# Nanobody mutations against a DUF2185 domain-containing protein

The target is a bacterial DUF2185 domain-containing protein.

Target sequence: MQPIDENPNKAVLTTRYVIKNNSPVVCVIYDEDGDWQFLGIEEIDESDAVVLSMKEMIKHDGTLCNIPELECGQSAVRENIHSPWRIE

Starting nanobody, numbered sequentially: QVQLQESGGGLVQAGGSLRLSCTTSGFTEIFIADSWFRQAPGEEREFVGAISWVGGITDYADSVKGRFTISRDNAKNTFYLQMNSLKTEDTAVYYCAKWRLRISDGRAVGLIYWGQGTQVTVSS

Folding the sequences together gives this model.
């Protein structure tokens, strides 16, 4: 599954640092529940988490279209916004 | 179910060293952070340190900074607490923890998984 193949209205997780501070997304989790998490480098707690639509998440960071095909329980990581993704 | 098991606790003289291990089983996903906590008799559980999944950034309580080091071995599903220059005030039950996010009822919820604890006793 890639983010562009998901239901665009599906609720996904990110952080206030990604959305409000433009921190680059460096970790994408497609979890065992089939839910998506888009994380920056920052340490976070529950109060830093933000819910938005997949459509809005991709609108915020178009490089998420380059994430490789993930199975549930997999993640993709990169060093920075200019680095290739690798599956973890 | 995610299960966490600490090992490596025991009795050590002040100034000594111990290495704690936390082995994880039953997980198929990435957690946000791997952390250590401790609880001395009659006290609240306190943060010792953590290593973030993204970037491997470590953070430590002031009382242990420079003496304790957290590391991770993903191939063994294990993370560690190396404790050096131990003091009697480091005596506590040490707990490992992992935490993740999920969506519940349209909002973000944090889930924390705890180990059962391992006793560390530092004698003078």
């Amino acid at each position: 599954m890639q983010p562009i193949d998901e239901n665009p209205n599906k609720a996904v997780l990110t952080t206030r640092y990604v959305i409000k501070n433009n921190s680059p997304v460096v970790c994408v989790i497609y979890d065992e529940d089939g839910d998506w998490q888009f994380l920056g480098i920052e340490e976070i707690d529950e109060s830093d988490a933000v819910v938005l639509s997949m459509k809005e998440m991709i609108k915020h960071d178009g490089t998420l279209c380059n994430i490789p095909e993930l199975e549930c329980g997999q993640s993709a990581v990169r060093e920075n916004i200019h680095s290739p993704w690798r599956i973890e | 179910q995610v299960q966490l098991q600490e090992s490596g606790g025991g009795l050590v003289q002040a100034g000594g060293s111990l290495r704690l291990s936390c082995t994880t089983s039953g997980f198929t996903e990435i957690f946000i952070a791997d952390s250590w906590f401790r609880q001395a008799p009659g006290e609240e559980r306190e943060f010792v340190g953590a290593i973030s999944w993204v970037g491997g950034i470590t953070d430590y309580a002031d009382s242990v900074k420079g003496r304790f080091t957290i590391s991770r071995d993903n191939a063994k599903n294990t993370f560690y607490l190396q404790m050096n220059s131990l003091k009697t005030e480091d005596t506590a039950v040490y707990y490992c923890a992992k935490w993740r996010l999920r969506i519940s009822d349209g909002r973000a919820v944090g889930l924390i998984y705890w180990g059962q604890g391992t006793q560390v006793t530092v004698s003078s």

All structures and binding changes described here are computed predictions, not experimental observations.

## I30T

The I30T variant is predicted to bind worse than the starting design. In CDR1, I30 rests against target I29 and S75, whereas the variant has no reliable pose. Threonine is smaller and more polar, so it probably covers the target isoleucine less well. The starting design remains the running best.

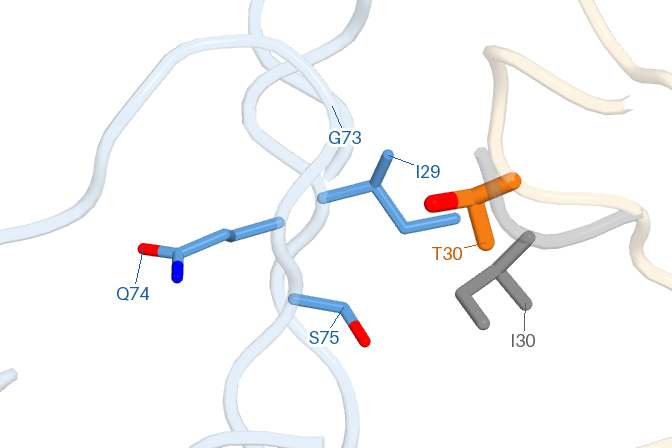
I30T laid onto the earlier pose, with the old side chain gray, the new one orange, and target I29, G73, Q74 and S75 blue. Each close-up shows one of several predicted models, with close polar atoms joined by dashes; the text goes by what most predictions agree on, which may be fewer bonds.

## R102K

With R102K, predicted affinity rises. The CDR3 arginine only grazes target L13 and D33, while lysine forms salt bridges with target D31 and D33. Binder R100 gives up its own bridge to D33. Since the charge is unchanged, lysine's compact tip may simply fit this acidic patch better. The variant becomes the running best.

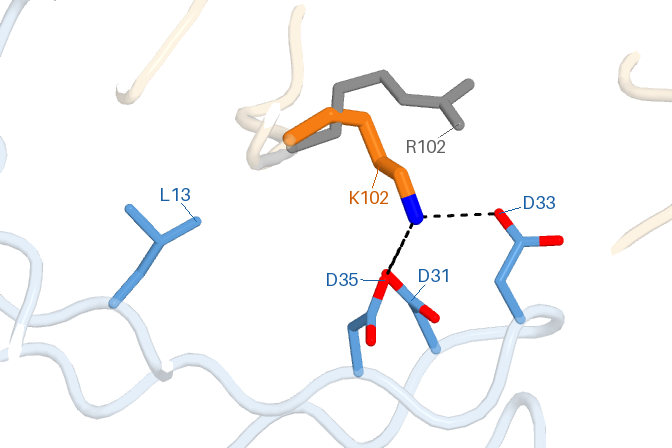
R102K beside target L13, D31, D33 and D35.

## G106W

G106W underperforms the running best by a wide margin in silico. G106 in CDR3 makes only slight contact with target V51, and the variant cannot be placed with confidence. Tryptophan may be too bulky here, or the loop may need glycine's backbone flexibility. G106 is retained.

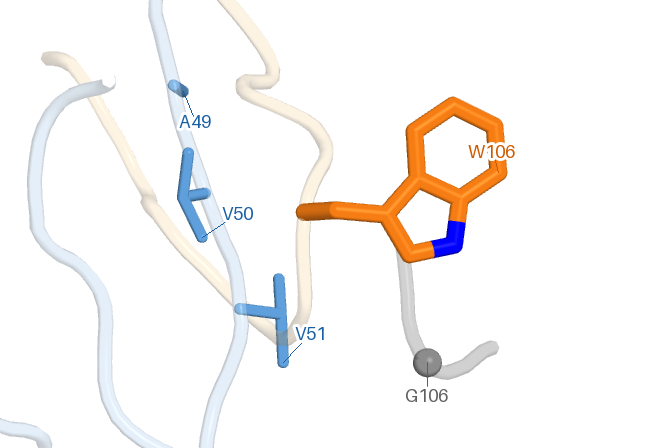
G106W overlaid on the earlier pose, near target A49, V50 and V51.

## R100P and I103L

Predicted affinity falls sharply with R100P and I103L. In the running best's CDR3, R100 pairs with target E32, and I103 lies against target strand residues A11, V12 and L13. No dependable pose emerges for the variant. Proline removes a charge and restricts the backbone, while leucine shifts the side-chain branch; either could be responsible. Neither is kept.

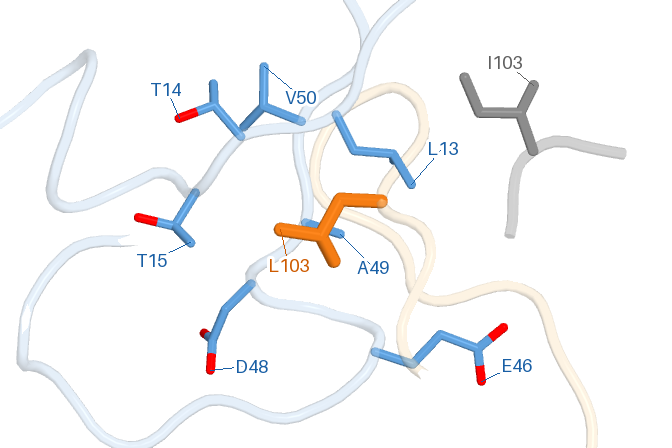
I103L on the earlier pose, with target residues including L13, T14, T15 and A49.

## F27H and G106V

The variant carrying F27H and G106V is predicted to bind far worse and is discarded. F27 in CDR1 and G106 in CDR3 only brush target E32 and V51, respectively, and the new binding mode is uncertain, so contacts explain little. Both replacements of G106 accompany large losses, consistent with a need for glycine, although F27H may contribute here.

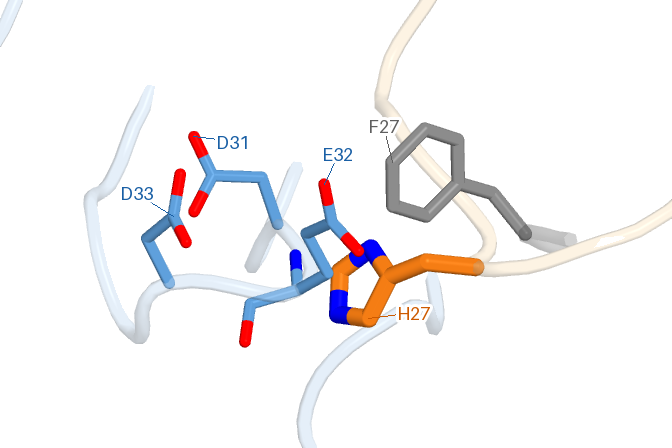
F27H superimposed on the earlier pose, beside target D31, E32 and D33.

## L101E

L101E strongly underperforms in silico and is dropped. L101 in CDR3 makes a backbone hydrogen bond to target Q37 and sits against target A49. The glutamate variant lacks a well-defined pose. A carboxylate plausibly spoils the nonpolar contact and is repelled by this acidic surface.

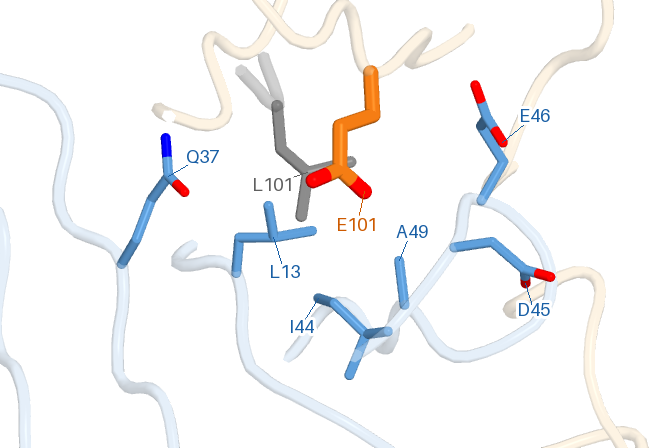
L101E among target L13, Q37, I44, D45, E46 and A49.

## L101S

With L101S, predicted affinity again falls steeply. No trustworthy pose remains to show whether the contacts with target Q37 and A49 survive. Serine is uncharged, so repulsion cannot account for both results at this position. Loss of leucine's hydrophobic bulk is the likelier shared cause, and L101 stays.

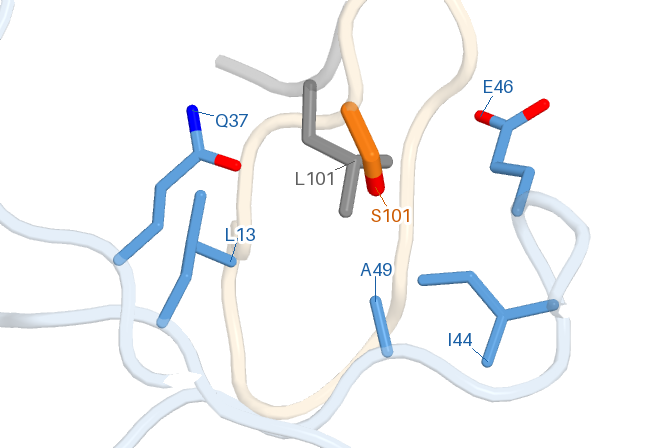
L101S placed on the earlier pose, near target L13, Q37, I44, E46 and A49.

## W53L and I57R

Together, W53L and I57R outperform the running best in silico. In CDR2, W53 leans on target V77, whereas L53 only skims target C27 and I29. Position 57 gains contact: isoleucine scarcely reaches target I41 and E43, but arginine packs against I41. Its long aliphatic stem and positive charge may suit a hydrophobic residue in an acidic loop, though the effects of the two mutations cannot be separated. Both are carried forward.

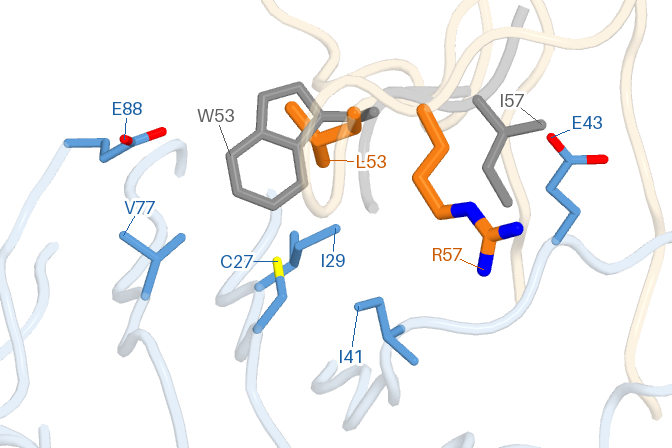
W53L and I57R with target C27, I29, I41, E43, V77 and E88.

## I30H, I32T, L101D and I103R

The combination of I30H, I32T, L101D and I103R is predicted to bind much worse. In CDR1, I30 now contacts target I29, G73 and Q74, and I32 meets target I44. In CDR3, L101 engages target Q37 and A49, and I103 covers target A11 to L13. The variant yields no reliable complex, probably because so much hydrophobic surface turns polar or charged at once. All four mutations are rejected.

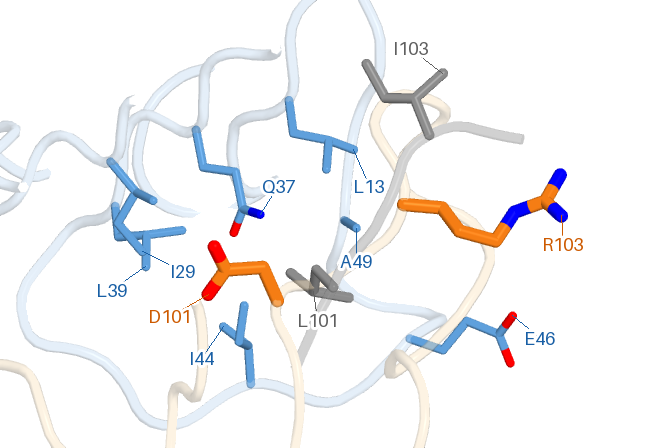
L101D and I103R on the earlier pose, with target residues including L13, Q37, I44 and A49.

## T58G and K102H

T58G with K102H brings a large fall in predicted affinity, and neither is adopted. T58 in CDR2 has only marginal contact with target E43, while K102 forms a salt bridge with target D33. The variant's placement is unresolved. Histidine is shorter than lysine and mostly neutral, so it would likely lose that bridge; glycine might also loosen CDR2.

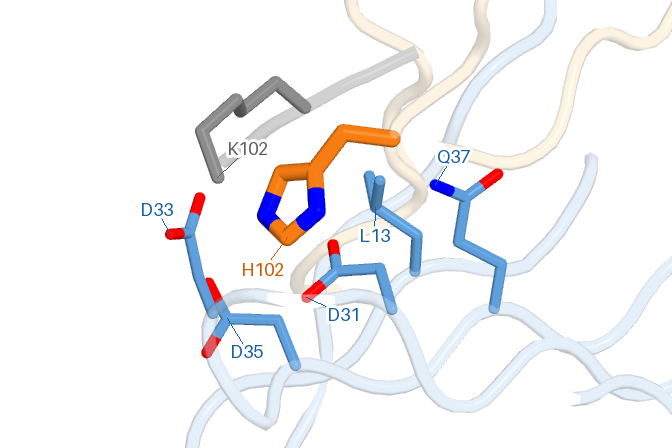
K102H overlaid on the earlier pose, near target L13, D31, D33, D35 and Q37.

## K102M

K102M alone is predicted to bind far worse. Methionine is long and flexible like lysine but cannot form the salt bridge to target D33, and no convincing pose results. This points to the positive charge as an important feature of K102, which is retained.

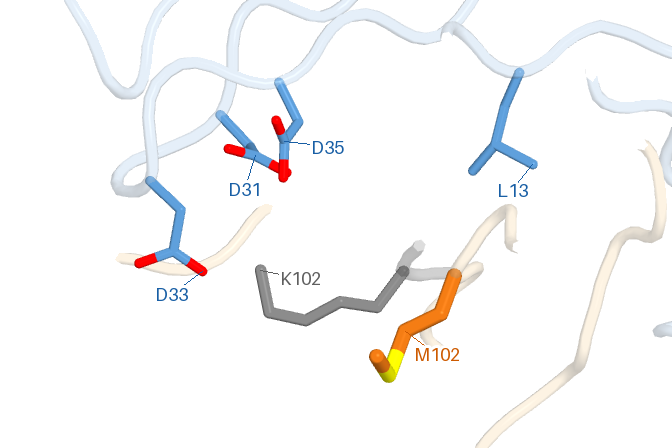
K102M set on the earlier pose, beside target L13, D31, D33 and D35.

## L53D and T58S

In silico, the L53D and T58S variant underperforms heavily and is set aside. These CDR2 residues touch the target only lightly, L53 at C27 and I29 and T58 at E43, and the variant has no clear binding mode. Such slight contacts do not explain the size of the loss. Aspartate may be poorly suited to a nonpolar spot on an acidic target, but it is not tested alone.

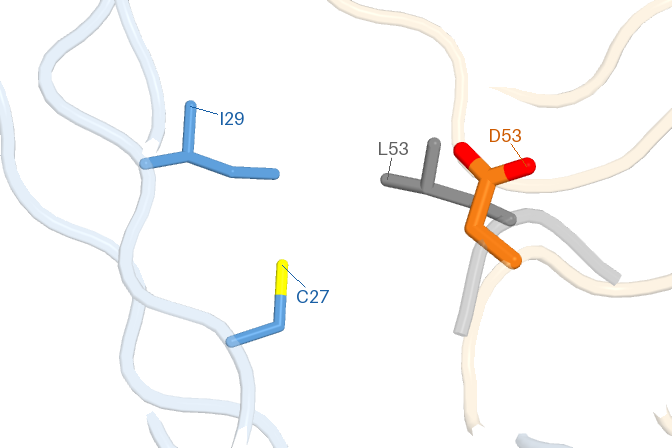
L53D on the earlier pose, next to target C27 and I29.

## K102R and R107T

Predicted affinity falls substantially with K102R and R107T. The pair replaces the lysine that bridges to target D33 and a CDR3 arginine that just reaches target E46 and V51, leaving the pose uncertain. The result agrees with the earlier preference for lysine at 102, although the charge lost at 107 could also matter. The running best is unchanged.

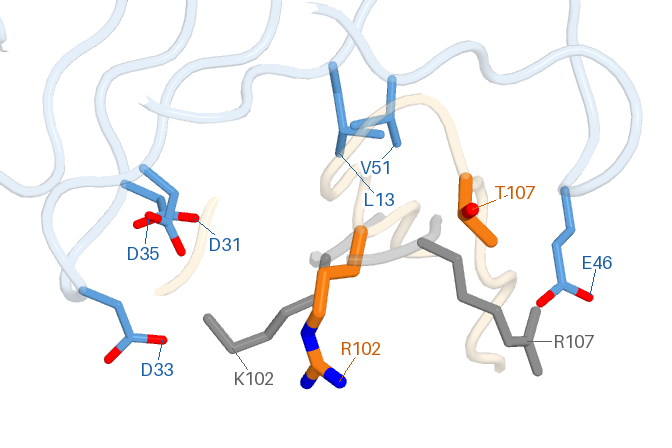
K102R and R107T laid onto the earlier pose, with target L13, D31, D33, D35, E46 and V51.

## E29N and A108Y

E29N with A108Y is predicted to bind much worse, so neither is kept. E29 in CDR1 lies against target E32 despite their like charges, and A108 in CDR3 grazes target L13, E46, A49 and V51. The variant cannot be positioned reliably. Asparagine should ease the repulsion, which makes crowding by tyrosine a plausible cause, though loss of the E29 contact is also possible.

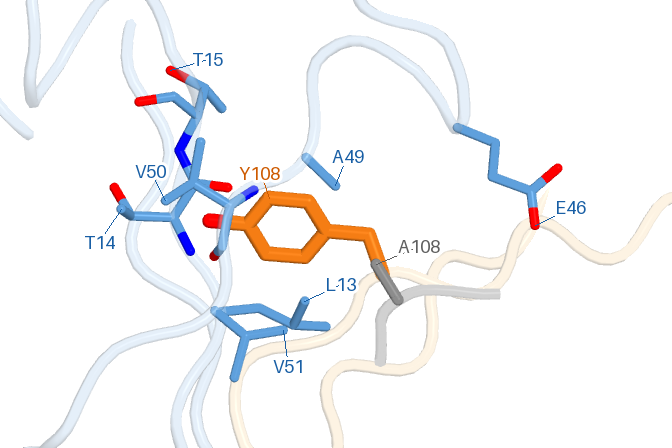
A108Y superimposed on the earlier pose, with target residues including L13, E46, A49 and V51.

## W99F

W99F outperforms the running best in silico and replaces it. By this stage W99 in CDR3 has no consistent target contact, whereas F99 rests against target D45. The smaller ring may settle more easily against this loop. The gain comes despite lost packing between binder V54 and target L39, and between binder L101 and target A49.

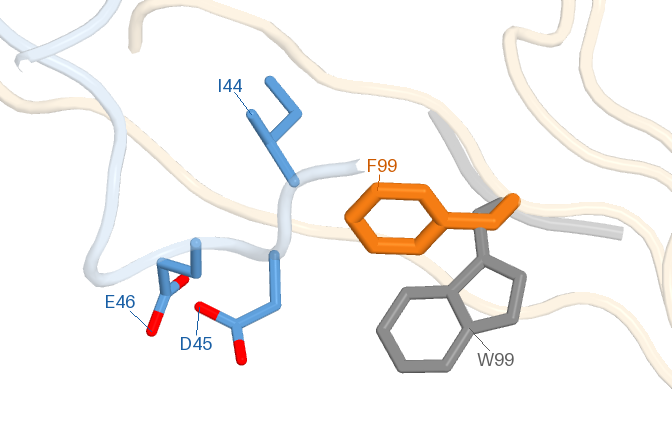
W99F beside target I44, D45 and E46.

## R100E

With R100E, predicted affinity falls sharply. R100 forms a salt bridge with target E32, and the variant has no dependable pose. Reversing the charge presumably turns attraction into repulsion. The earlier variant containing R100P also lacks this positive charge, consistent with a shared cause. R100 stays.

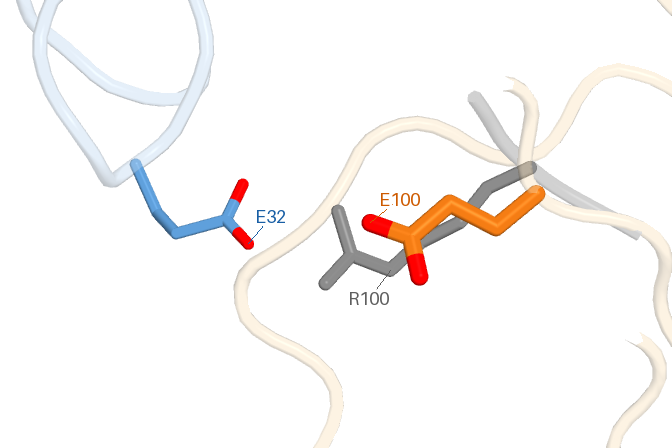
R100E on the earlier pose, next to target E32.

## V54I, D59H, S104R and R107T

The variant combining V54I, D59H, S104R and R107T is predicted to bind better, and all four mutations are kept. In CDR2, I54 preserves valine's contacts with target C27 and I41 and extends to L39. H59 packs against target E43, where D59 had placed a like charge. In CDR3, position 104 makes no persistent contact before or after, and position 107 still only brushes target V51.

Elsewhere, binder L101 regains target A49, and binder K102 adds salt bridges to target D31 and D35. Fuller packing and reduced repulsion may both help, but no single mutation can be credited. R107T, earlier part of an underperforming pair, is tolerated in this combination.

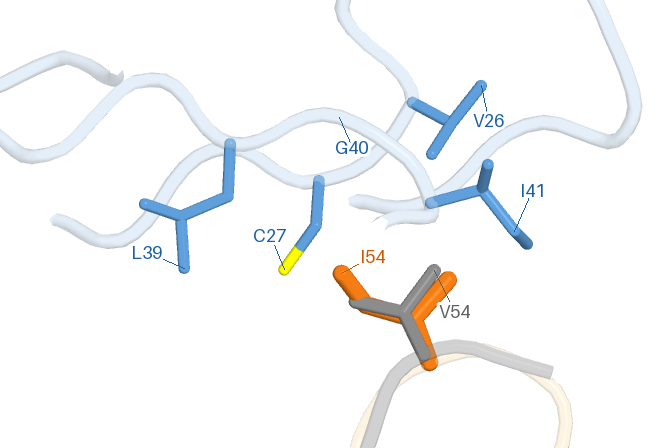
V54I among target V26, C27, L39, G40 and I41.

## Final design and target preferences

The best design overall carries W53L, V54I, I57R, D59H, W99F, R102K, S104R and R107T. It is predicted to bind far better than the starting nanobody, with a confidently modelled interface.

Final sequence: QVQLQESGGGLVQAGGSLRLSCTTSGFTEIFIADSWFRQAPGEEREFVGAISLIGGRTHYADSVKGRFTISRDNAKNTFYLQMNSLKTEDTAVYYCAKFRLKIRDGTAVGLIYWGQGTQVTVSS

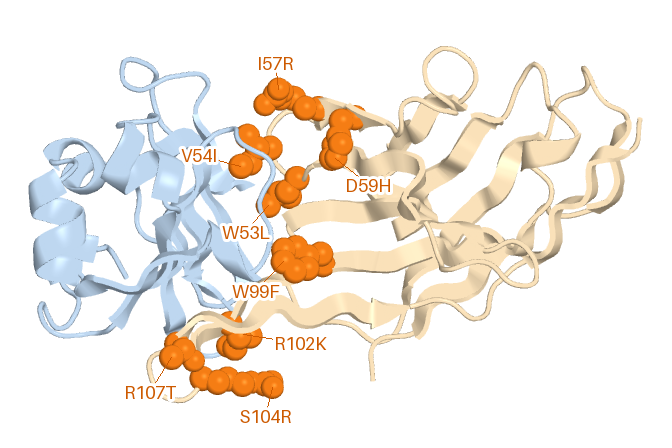
The final complex, with the target pale blue, the binder pale orange and side chains that differ from the start as orange spheres.

The predictions favor a binder that combines well-placed positive charge with hydrophobic packing. In CDR3, R100 pairs with target E32 and K102 with target D31, D33 and D35, with lysine preferred over arginine at 102. Between and beside them, aliphatic L101 and I103 cover target A49 and A11 to L13, and the L101 backbone bonds to target Q37. Phenylalanine is preferred over tryptophan at 99, against target D45.

In CDR1 and CDR2, the favored design uses isoleucines: I30 against target I29, I32 against target I44, and I54 against target C27, L39 and I41. Binder R57 and H59 meet target I41 and E43, although the support for I54, R57 and H59 comes only from combined mutations.

The predictions disfavor polar replacements at binder positions 30 and 101, loss of positive charge at 100 or 102, and added bulk at 106. With less certainty, they also argue against an acidic residue at 53 or a large ring at 108.